Fitting a nanobody to a bacterial BrnT family toxin

A protein surface that mixes hydrocarbon with charge poses two problems for a binder. Nonpolar side chains must be covered by groups of matching shape, while charged ones must keep their water or find a polar partner to replace it. The site on this bacterial BrnT family toxin was such a surface, with aliphatic residues from its strands and a helix lying among lysines, arginines and a glutamate.

The target sequence: MARFEFDEDKSKANQEKHGIDFLVAQELWEDTDLLEIQAKSNDELRFLVIGIIGAIHWSAVITYRNESIRLISVRRARKKEIALYES

The starting nanobody (VHH): QVQLQESGGGLVQPGGSLRLSCAASGSTSSIITIGWYRQAPGKQREQVATISSGGNTNYADSVKGRFTISRDNAKNTVYLQMNSLKPEDTAVYYCNAYYLEDNLDIYDSWGQGTQVTVSS

Structure prediction before any mutation:
Amino acid sequence: MARFEFDEDKSKANQEKHGIDFLVAQELWEDTDLLEIQAKSNDELRFLVIGIIGAIHWSAVITYRNESIRLISVRRARKKEIALYES
Amino acid sequence: QVQLQESGGGLVQPGGSLRLSCAASGSTSSIITIGWYRQAPGKQREQVATISSGGNTNYADSVKGRFTISRDNAKNTVYLQMNSLKPEDTAVYYCNAYYLEDNLDIYDSWGQGTQVTVSS
């Protein structure tokens, strides 16, 4: 069972800016075709996650904390991200 | 950034075979997916075959069973083995790679293309 964590104030800001909060964004992990791409980082491993909720593609930035997925940001996927997801 | 160089195109008779090569250079460890697209005159560019960094492959229905994509990680090279070629396979074949930059943006690179002509 996946566990999620996130900052409540950042989740509210994400809803205002991008139209999705971090509770709804967890539905991305129900996408069996979810794409996860590791990003290089000096300080912390981050991942770009691309998937679908309903008919809309979303792109999330996450990190792993112990056994939890920490949601950092979520926005609608860009054209190249969608193309990669569908390729 | 990633640079791509294709080779191996040419003229071949129907039923023949060709092997295309795509040599990748630059930030090759950041490549997510690399593969082949083609464009015939008057047609839209279409995906032919792709291979992910994890080894997963995808093929267009029109080439399944005839074309095989493979890669040699030591040479940073991806191959397209094209067997049982048909006149309909005539096109410019392009190598394409998607890669991830440090700012979490996805970029793509294209080679310059190599002509494949299948004609009697």

Residues are numbered sequentially along each chain, not by an antibody numbering scheme. Every structure and outcome here came from a computer prediction, and none from an assay.

At the start, the binder's CDR1 supplied S29, hydrogen-bonded to target K40, and I32, which lay against target I37 and L84. In CDR3, Y98 met target L84, L100 met A39, L104 met A39 and V61, and I106 met L48 and E81. Binder D105 and D108 formed salt bridges with target R78 and K80, respectively. Each round mutated the working design, meaning the best so far, and was compared with it.

In round 1, the CDR3 mutation D105Q gave a predicted gain. The aspartate had been paired with R78 in a target loop, whereas the glutamine only grazed it. An exposed salt bridge can be worth little because both charges must shed water to form it, which may be why this one was dispensable, though the contacts did not explain the improvement. Q105 entered the working design.

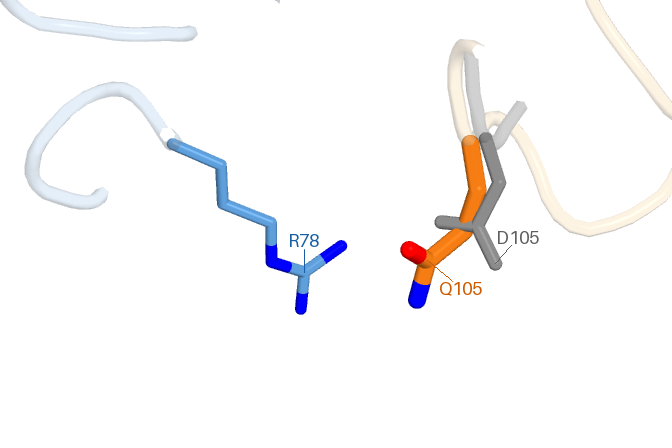
D105Q beside target R78, with the old side chain gray, the new one orange and target residues blue, as in all the close-ups. These views use one predicted model apiece and draw its polar contacts as dashes; a bond that most other predictions lack is treated as absent in the text.

Round 2 made I32M in CDR1, and predicted affinity was much lower. Isoleucine had bridged I37 on a target strand and L84 on the helix; with methionine, the model could not place the binder reliably. Since methionine is also nonpolar, its longer, more flexible shape was the likelier problem. I32 was retained.

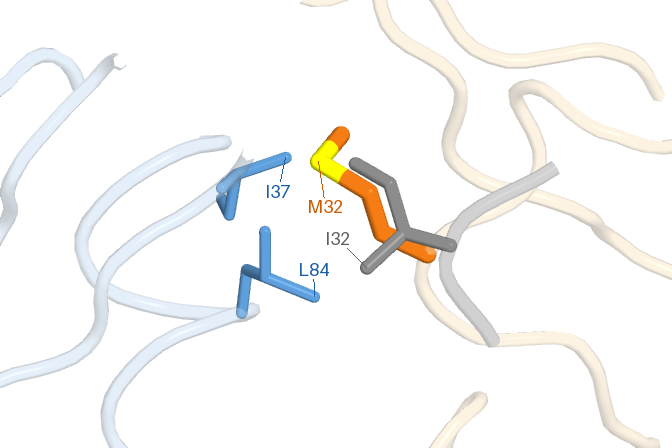
I32M with target I37 and L84.

I32K, in round 3, also brought a large predicted loss. Lysine still lay against target I37 and L84, as isoleucine had. The same neighbors need not mean the same fit, however: lysine lacks the compact branch, and its charge would find no partner in either side chain. The mutation was discarded.

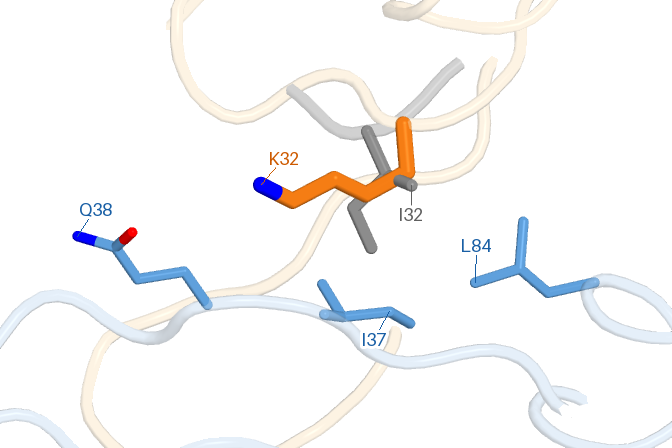
I32K with target I37, Q38 and L84.

Round 4 tested D108N in CDR3, and predicted affinity fell sharply. The aspartate had rested against K80 of the target helix and formed a salt bridge with it, but the asparagine variant had no dependable pose. Asparagine keeps nearly the same size and shape while losing the charge, so the charge itself probably mattered. D108 stayed.

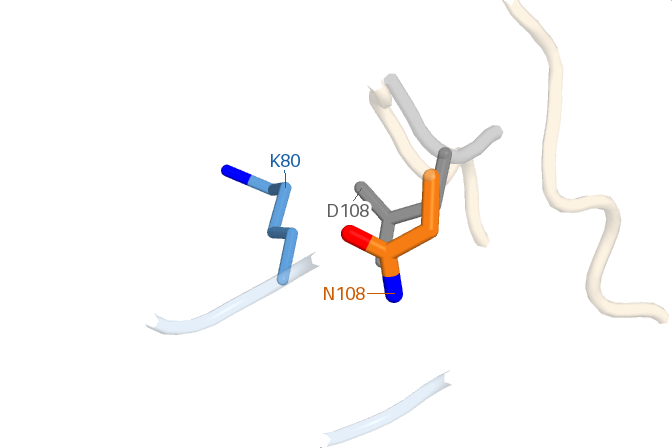
D108N beside target K80.

A predicted loss followed I106Y in round 5. In the working design, this CDR3 isoleucine contacted target L48, E81 and L84. Tyrosine kept L48 but otherwise met R75 and R78, and the binder adopted a different pose. The ring may have been too bulky for the space between strand and helix, and it was not kept.

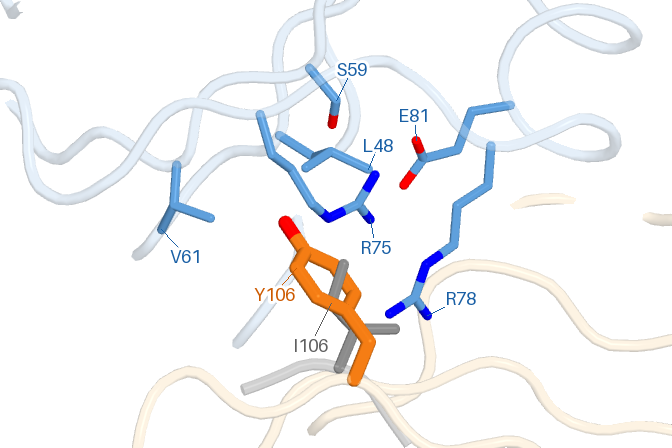
I106Y with the old binder laid onto the new pose, among target L48, R75, R78 and E81.

Round 6 introduced L100H in CDR3, at a large cost in predicted affinity. Leucine had covered the target strand residues I37 and A39, while histidine left the binder's placement uncertain. A flat, polar ring plausibly suited these hydrocarbon side chains poorly, since they could offer its nitrogens no hydrogen bonds. The working design kept L100.

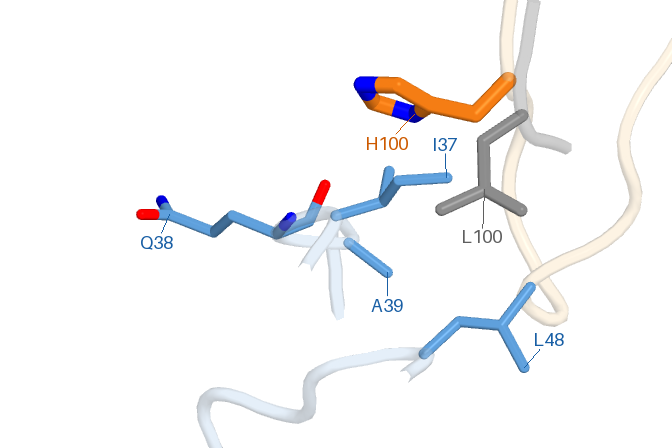
L100H with target I37, Q38, A39 and L48.

With I32Y in round 7, predicted affinity was lower. Tyrosine preserved isoleucine's contacts with target I37 and L84 and also reached L35. It was less damaging than methionine or lysine, perhaps because a rigid ring covered the patch better than a flexible chain, but the added reach evidently did not make up for the change in shape. I32 remained.

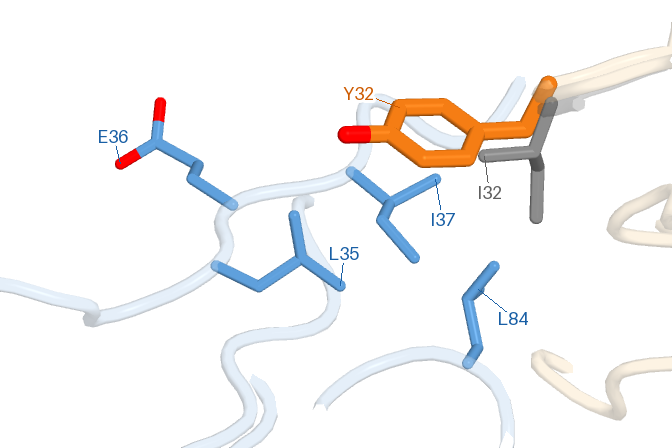
I32Y with target L35, E36, I37 and L84.

Round 8 made T33L in CDR1 and left predicted affinity essentially unchanged. Threonine had only brushed target L84, whereas leucine lay against both K80 and L84 in an altered pose. Whatever the extra packing contributed may have been offset by the repositioning. The working design kept T33.

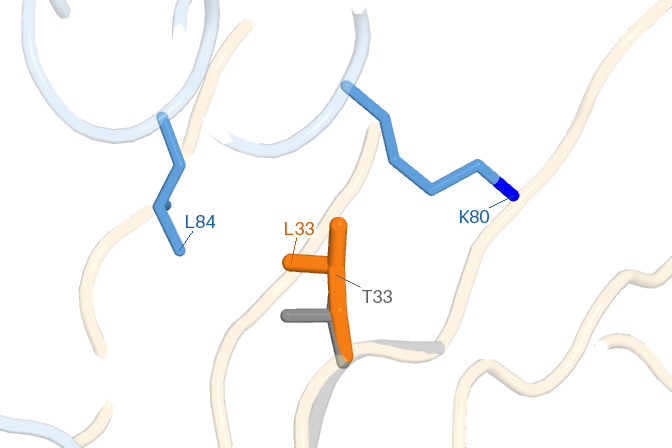
T33L with the old binder laid onto the new pose, beside target K80 and L84.

The CDR3 mutation Y98V produced a predicted loss in round 9. The tyrosine had lain against L84 on the target helix, which the much shorter valine scarcely reached. Nonpolar character was apparently of little use without the size to span the gap, and Y98 was retained.

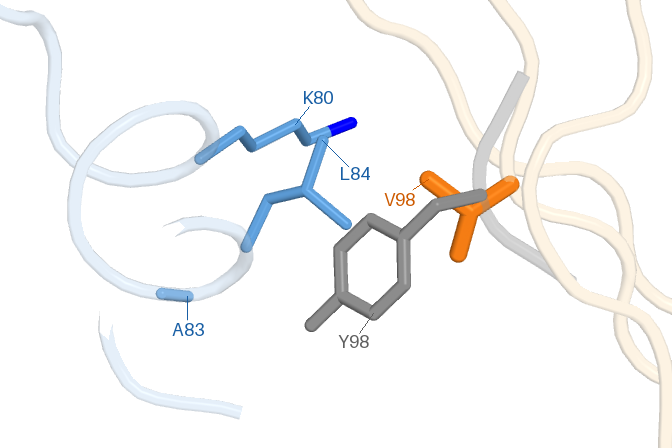
Y98V with target K80, A83 and L84.

Round 10 tried L104I in CDR3, and predicted affinity dropped. In the working design, leucine contacted target V61; isoleucine contacted A39, R46 and L48 as well. The contacts alone therefore did not explain the loss. Isoleucine branches at the beta carbon, next to the backbone, and may have restricted the loop's conformation. L104 stayed.

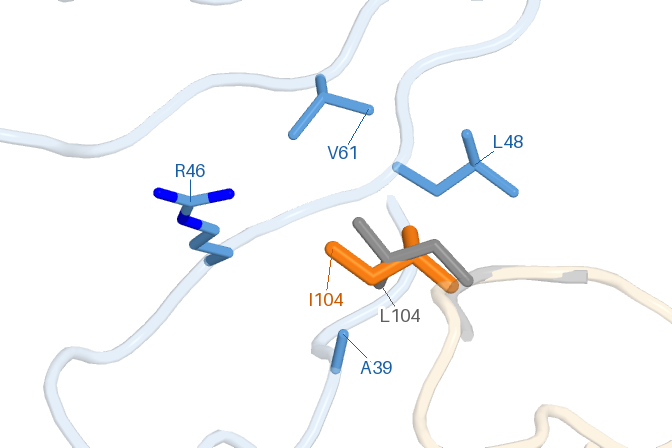
L104I with target A39, R46, L48 and V61.

In round 11, L104V gave a large predicted loss. Leucine's contact with target V61 gave way to a complex that could not be modelled with confidence. Valine shares isoleucine's beta branch and is a carbon smaller, so the two results together suggested that this position needed both leucine's bulk and its more distant branch point. The mutation was dropped.

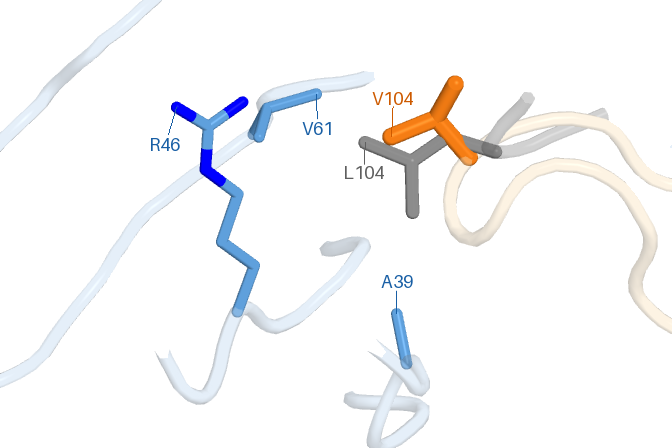
L104V with target A39, R46 and V61.

Predicted affinity was far lower after D108G in round 12. Glycine removed the side chain that had packed and paired with target K80, and no reliable pose emerged. It could also have loosened CDR3, but loss of the negative charge was the feature it shared with asparagine, and thus the simpler explanation. D108 was again retained.

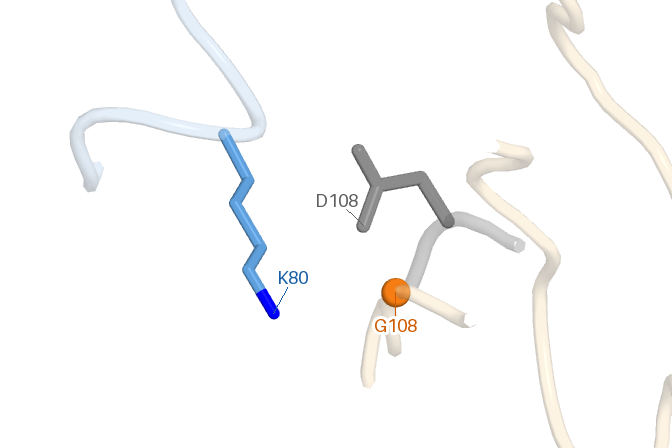
D108G beside target K80.

Round 13 tested T33S, with no appreciable change in predicted affinity. Serine, like threonine, made only glancing contact with target L84. As both a larger and a smaller side chain had been tolerated, binder position 33 appeared to be peripheral. The working design was left as it was.

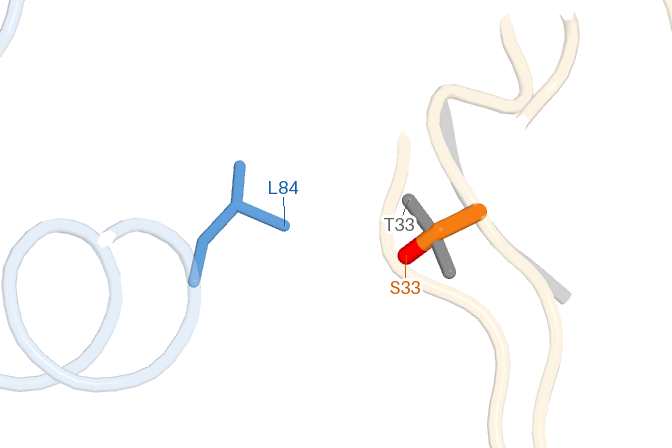
T33S beside target L84.

The CDR3 pair L100F/Q105Y gave a predicted loss in round 14. Leucine had contacted target I37 and A39, whereas phenylalanine met A39, S41, R46 and V61 in a changed pose. At position 105, a slight contact with target R78 became an equally slight one with K17. The added aromatic bulk may have displaced the loop, but neither mutation was tested alone, so the loss could not be assigned to either. Both were discarded.

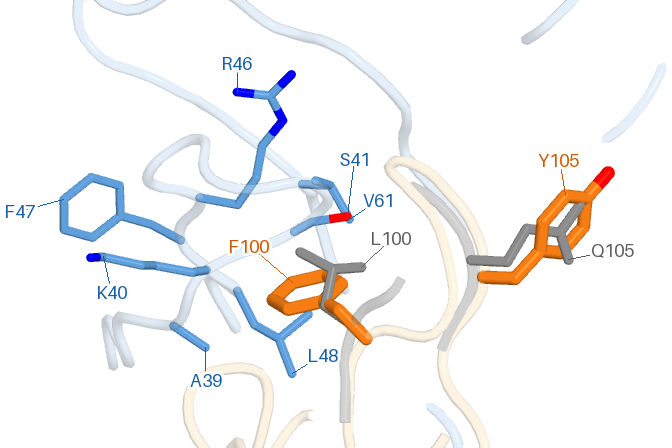
L100F/Q105Y with the old binder laid onto the new pose, near target A39, S41, R46 and V61.

Round 15 made L100R, and the predicted loss was large. Where leucine had fitted against target I37 and A39, arginine yielded no trustworthy arrangement of the two proteins. Its charged guanidinium group would be costly to bury against hydrocarbon. Together with histidine, it suggested that this patch disfavored polar side chains, and L100 remained.

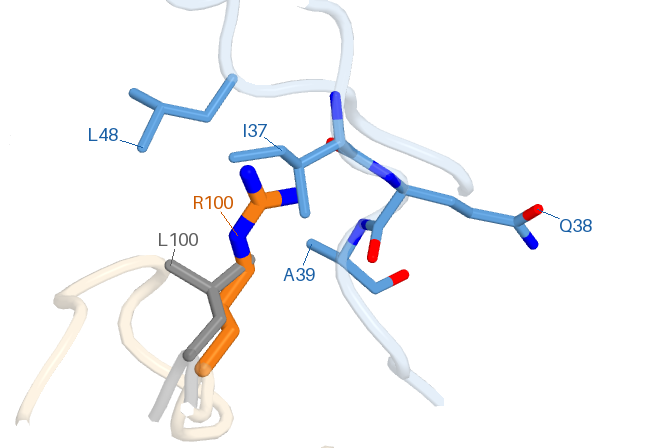
L100R laid onto the earlier design's pose, with target I37, Q38, A39 and L48.

I106K lowered predicted affinity steeply in round 16. Isoleucine had sat among target L48, E81 and L84, but with lysine the binder's position was unresolved. Although E81 could in principle pair with a positive charge, the two leucines probably set the character of this site. With tyrosine also disfavored, a compact aliphatic residue seemed the best match, and I106 stayed.

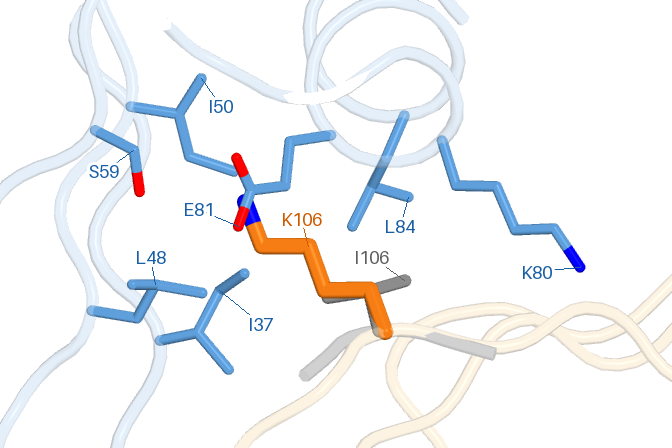
I106K laid onto the earlier design's pose, with target L48, K80, E81 and L84.

Round 17 combined S29F in CDR1 with G54R in CDR2, for a predicted gain. Position 29 only skimmed target K40, both before and after. G54 had made no consistent contact, but R54 lay against target D33 and L35 and hydrogen-bonded to the backbone of D33 and Y85. Arginine suits such a role, with a long hydrocarbon stem for packing and a tip that donates hydrogen bonds to carbonyls.

Other binder residues also gained contacts: T28 with target K40, S53 with L35, and S30 through a hydrogen bond to the backbone of Q38. The new contacts made R54 a plausible contributor, but its effect was not separated from that of F29. Both joined the working design.

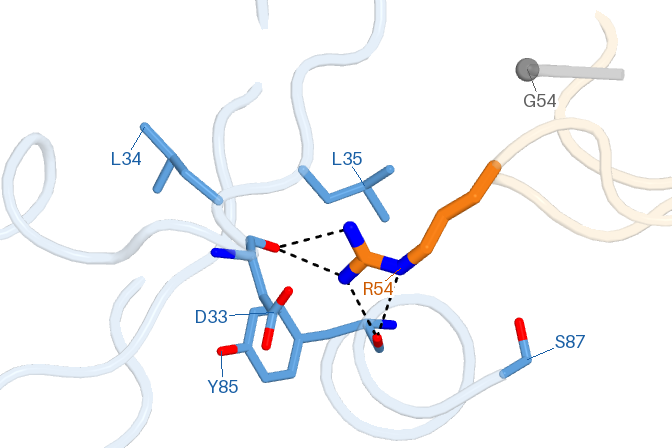
G54R with the old binder laid onto the new pose, near target D33, L35, Y85 and S87.

In round 18, L100I raised predicted affinity. Leucine by then contacted target I37, A39 and L48, and isoleucine met the same residues, while binder S30 lost its hydrogen bond to the Q38 backbone. These contacts did not account for the gain. Isoleucine preserved the aliphatic character that histidine and arginine lacked, and its branching may have fitted the strands more closely. It was carried forward, although the same exchange had been unfavorable at position 104.

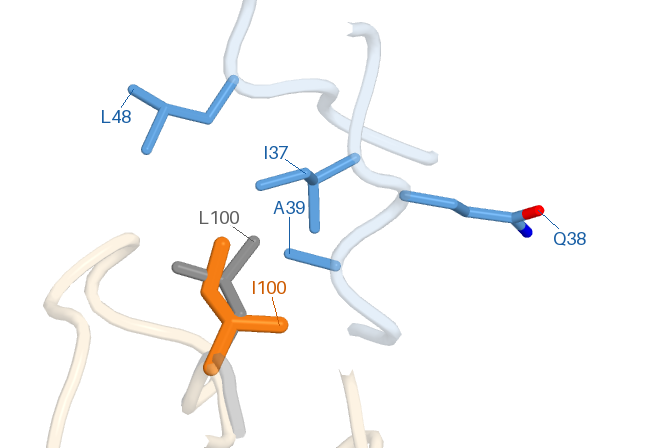
L100I with target I37, Q38, A39 and L48.

The best design overall carried S29F/G54R/L100I/Q105 changes relative to the start, the last being the D105Q mutation of round 1. Its predicted affinity was far higher than that of the starting nanobody, and its interface was modelled with confidence.

The final sequence: QVQLQESGGGLVQPGGSLRLSCAASGSTFSIITIGWYRQAPGKQREQVATISSRGNTNYADSVKGRFTISRDNAKNTVYLQMNSLKPEDTAVYYCNAYYIEDNLQIYDSWGQGTQVTVSS

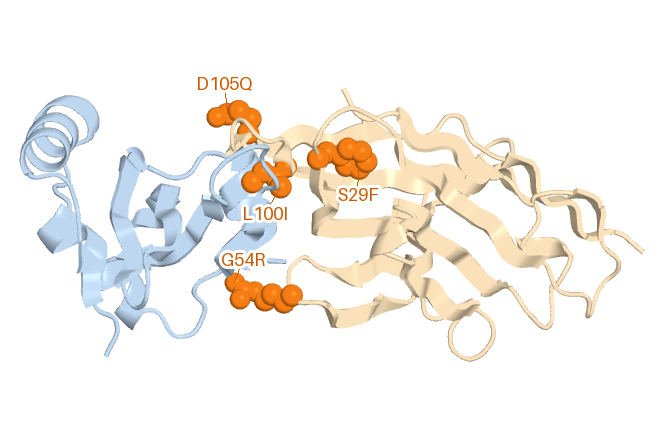
The whole final complex, with the target pale blue, the binder pale orange and side chains that differ from the start shown as orange spheres.

For this target, the predictions favored a closely fitted nonpolar core. Binder I32 covered target I37 and L84, I100 covered I37, A39 and L48, L104 lay against A39, R46, L48 and V61, and I106 met L48 and L84. Among the residues tried, isoleucine was preferred at 32, 100 and 106, and leucine at 104. The large ring of Y98 served better than valine against the helix, and an acid at 108 was strongly favored opposite target K80.

Around this core, position 33 was tolerant, and position 105 did better with neutral glutamine, which hydrogen-bonded to target R78 in the final model. CDR2 extended the interface: S52 and S53 met target S87, S53 also engaged L35 and L84, and R54 reached L35 and the backbone of D33 and Y85, although arginine was only tested together with F29. The predictions argued against polar or charged residues in the core, aromatic rings at 32 or 106, methionine at 32, beta branching at 104, and any loss of the charge at 108.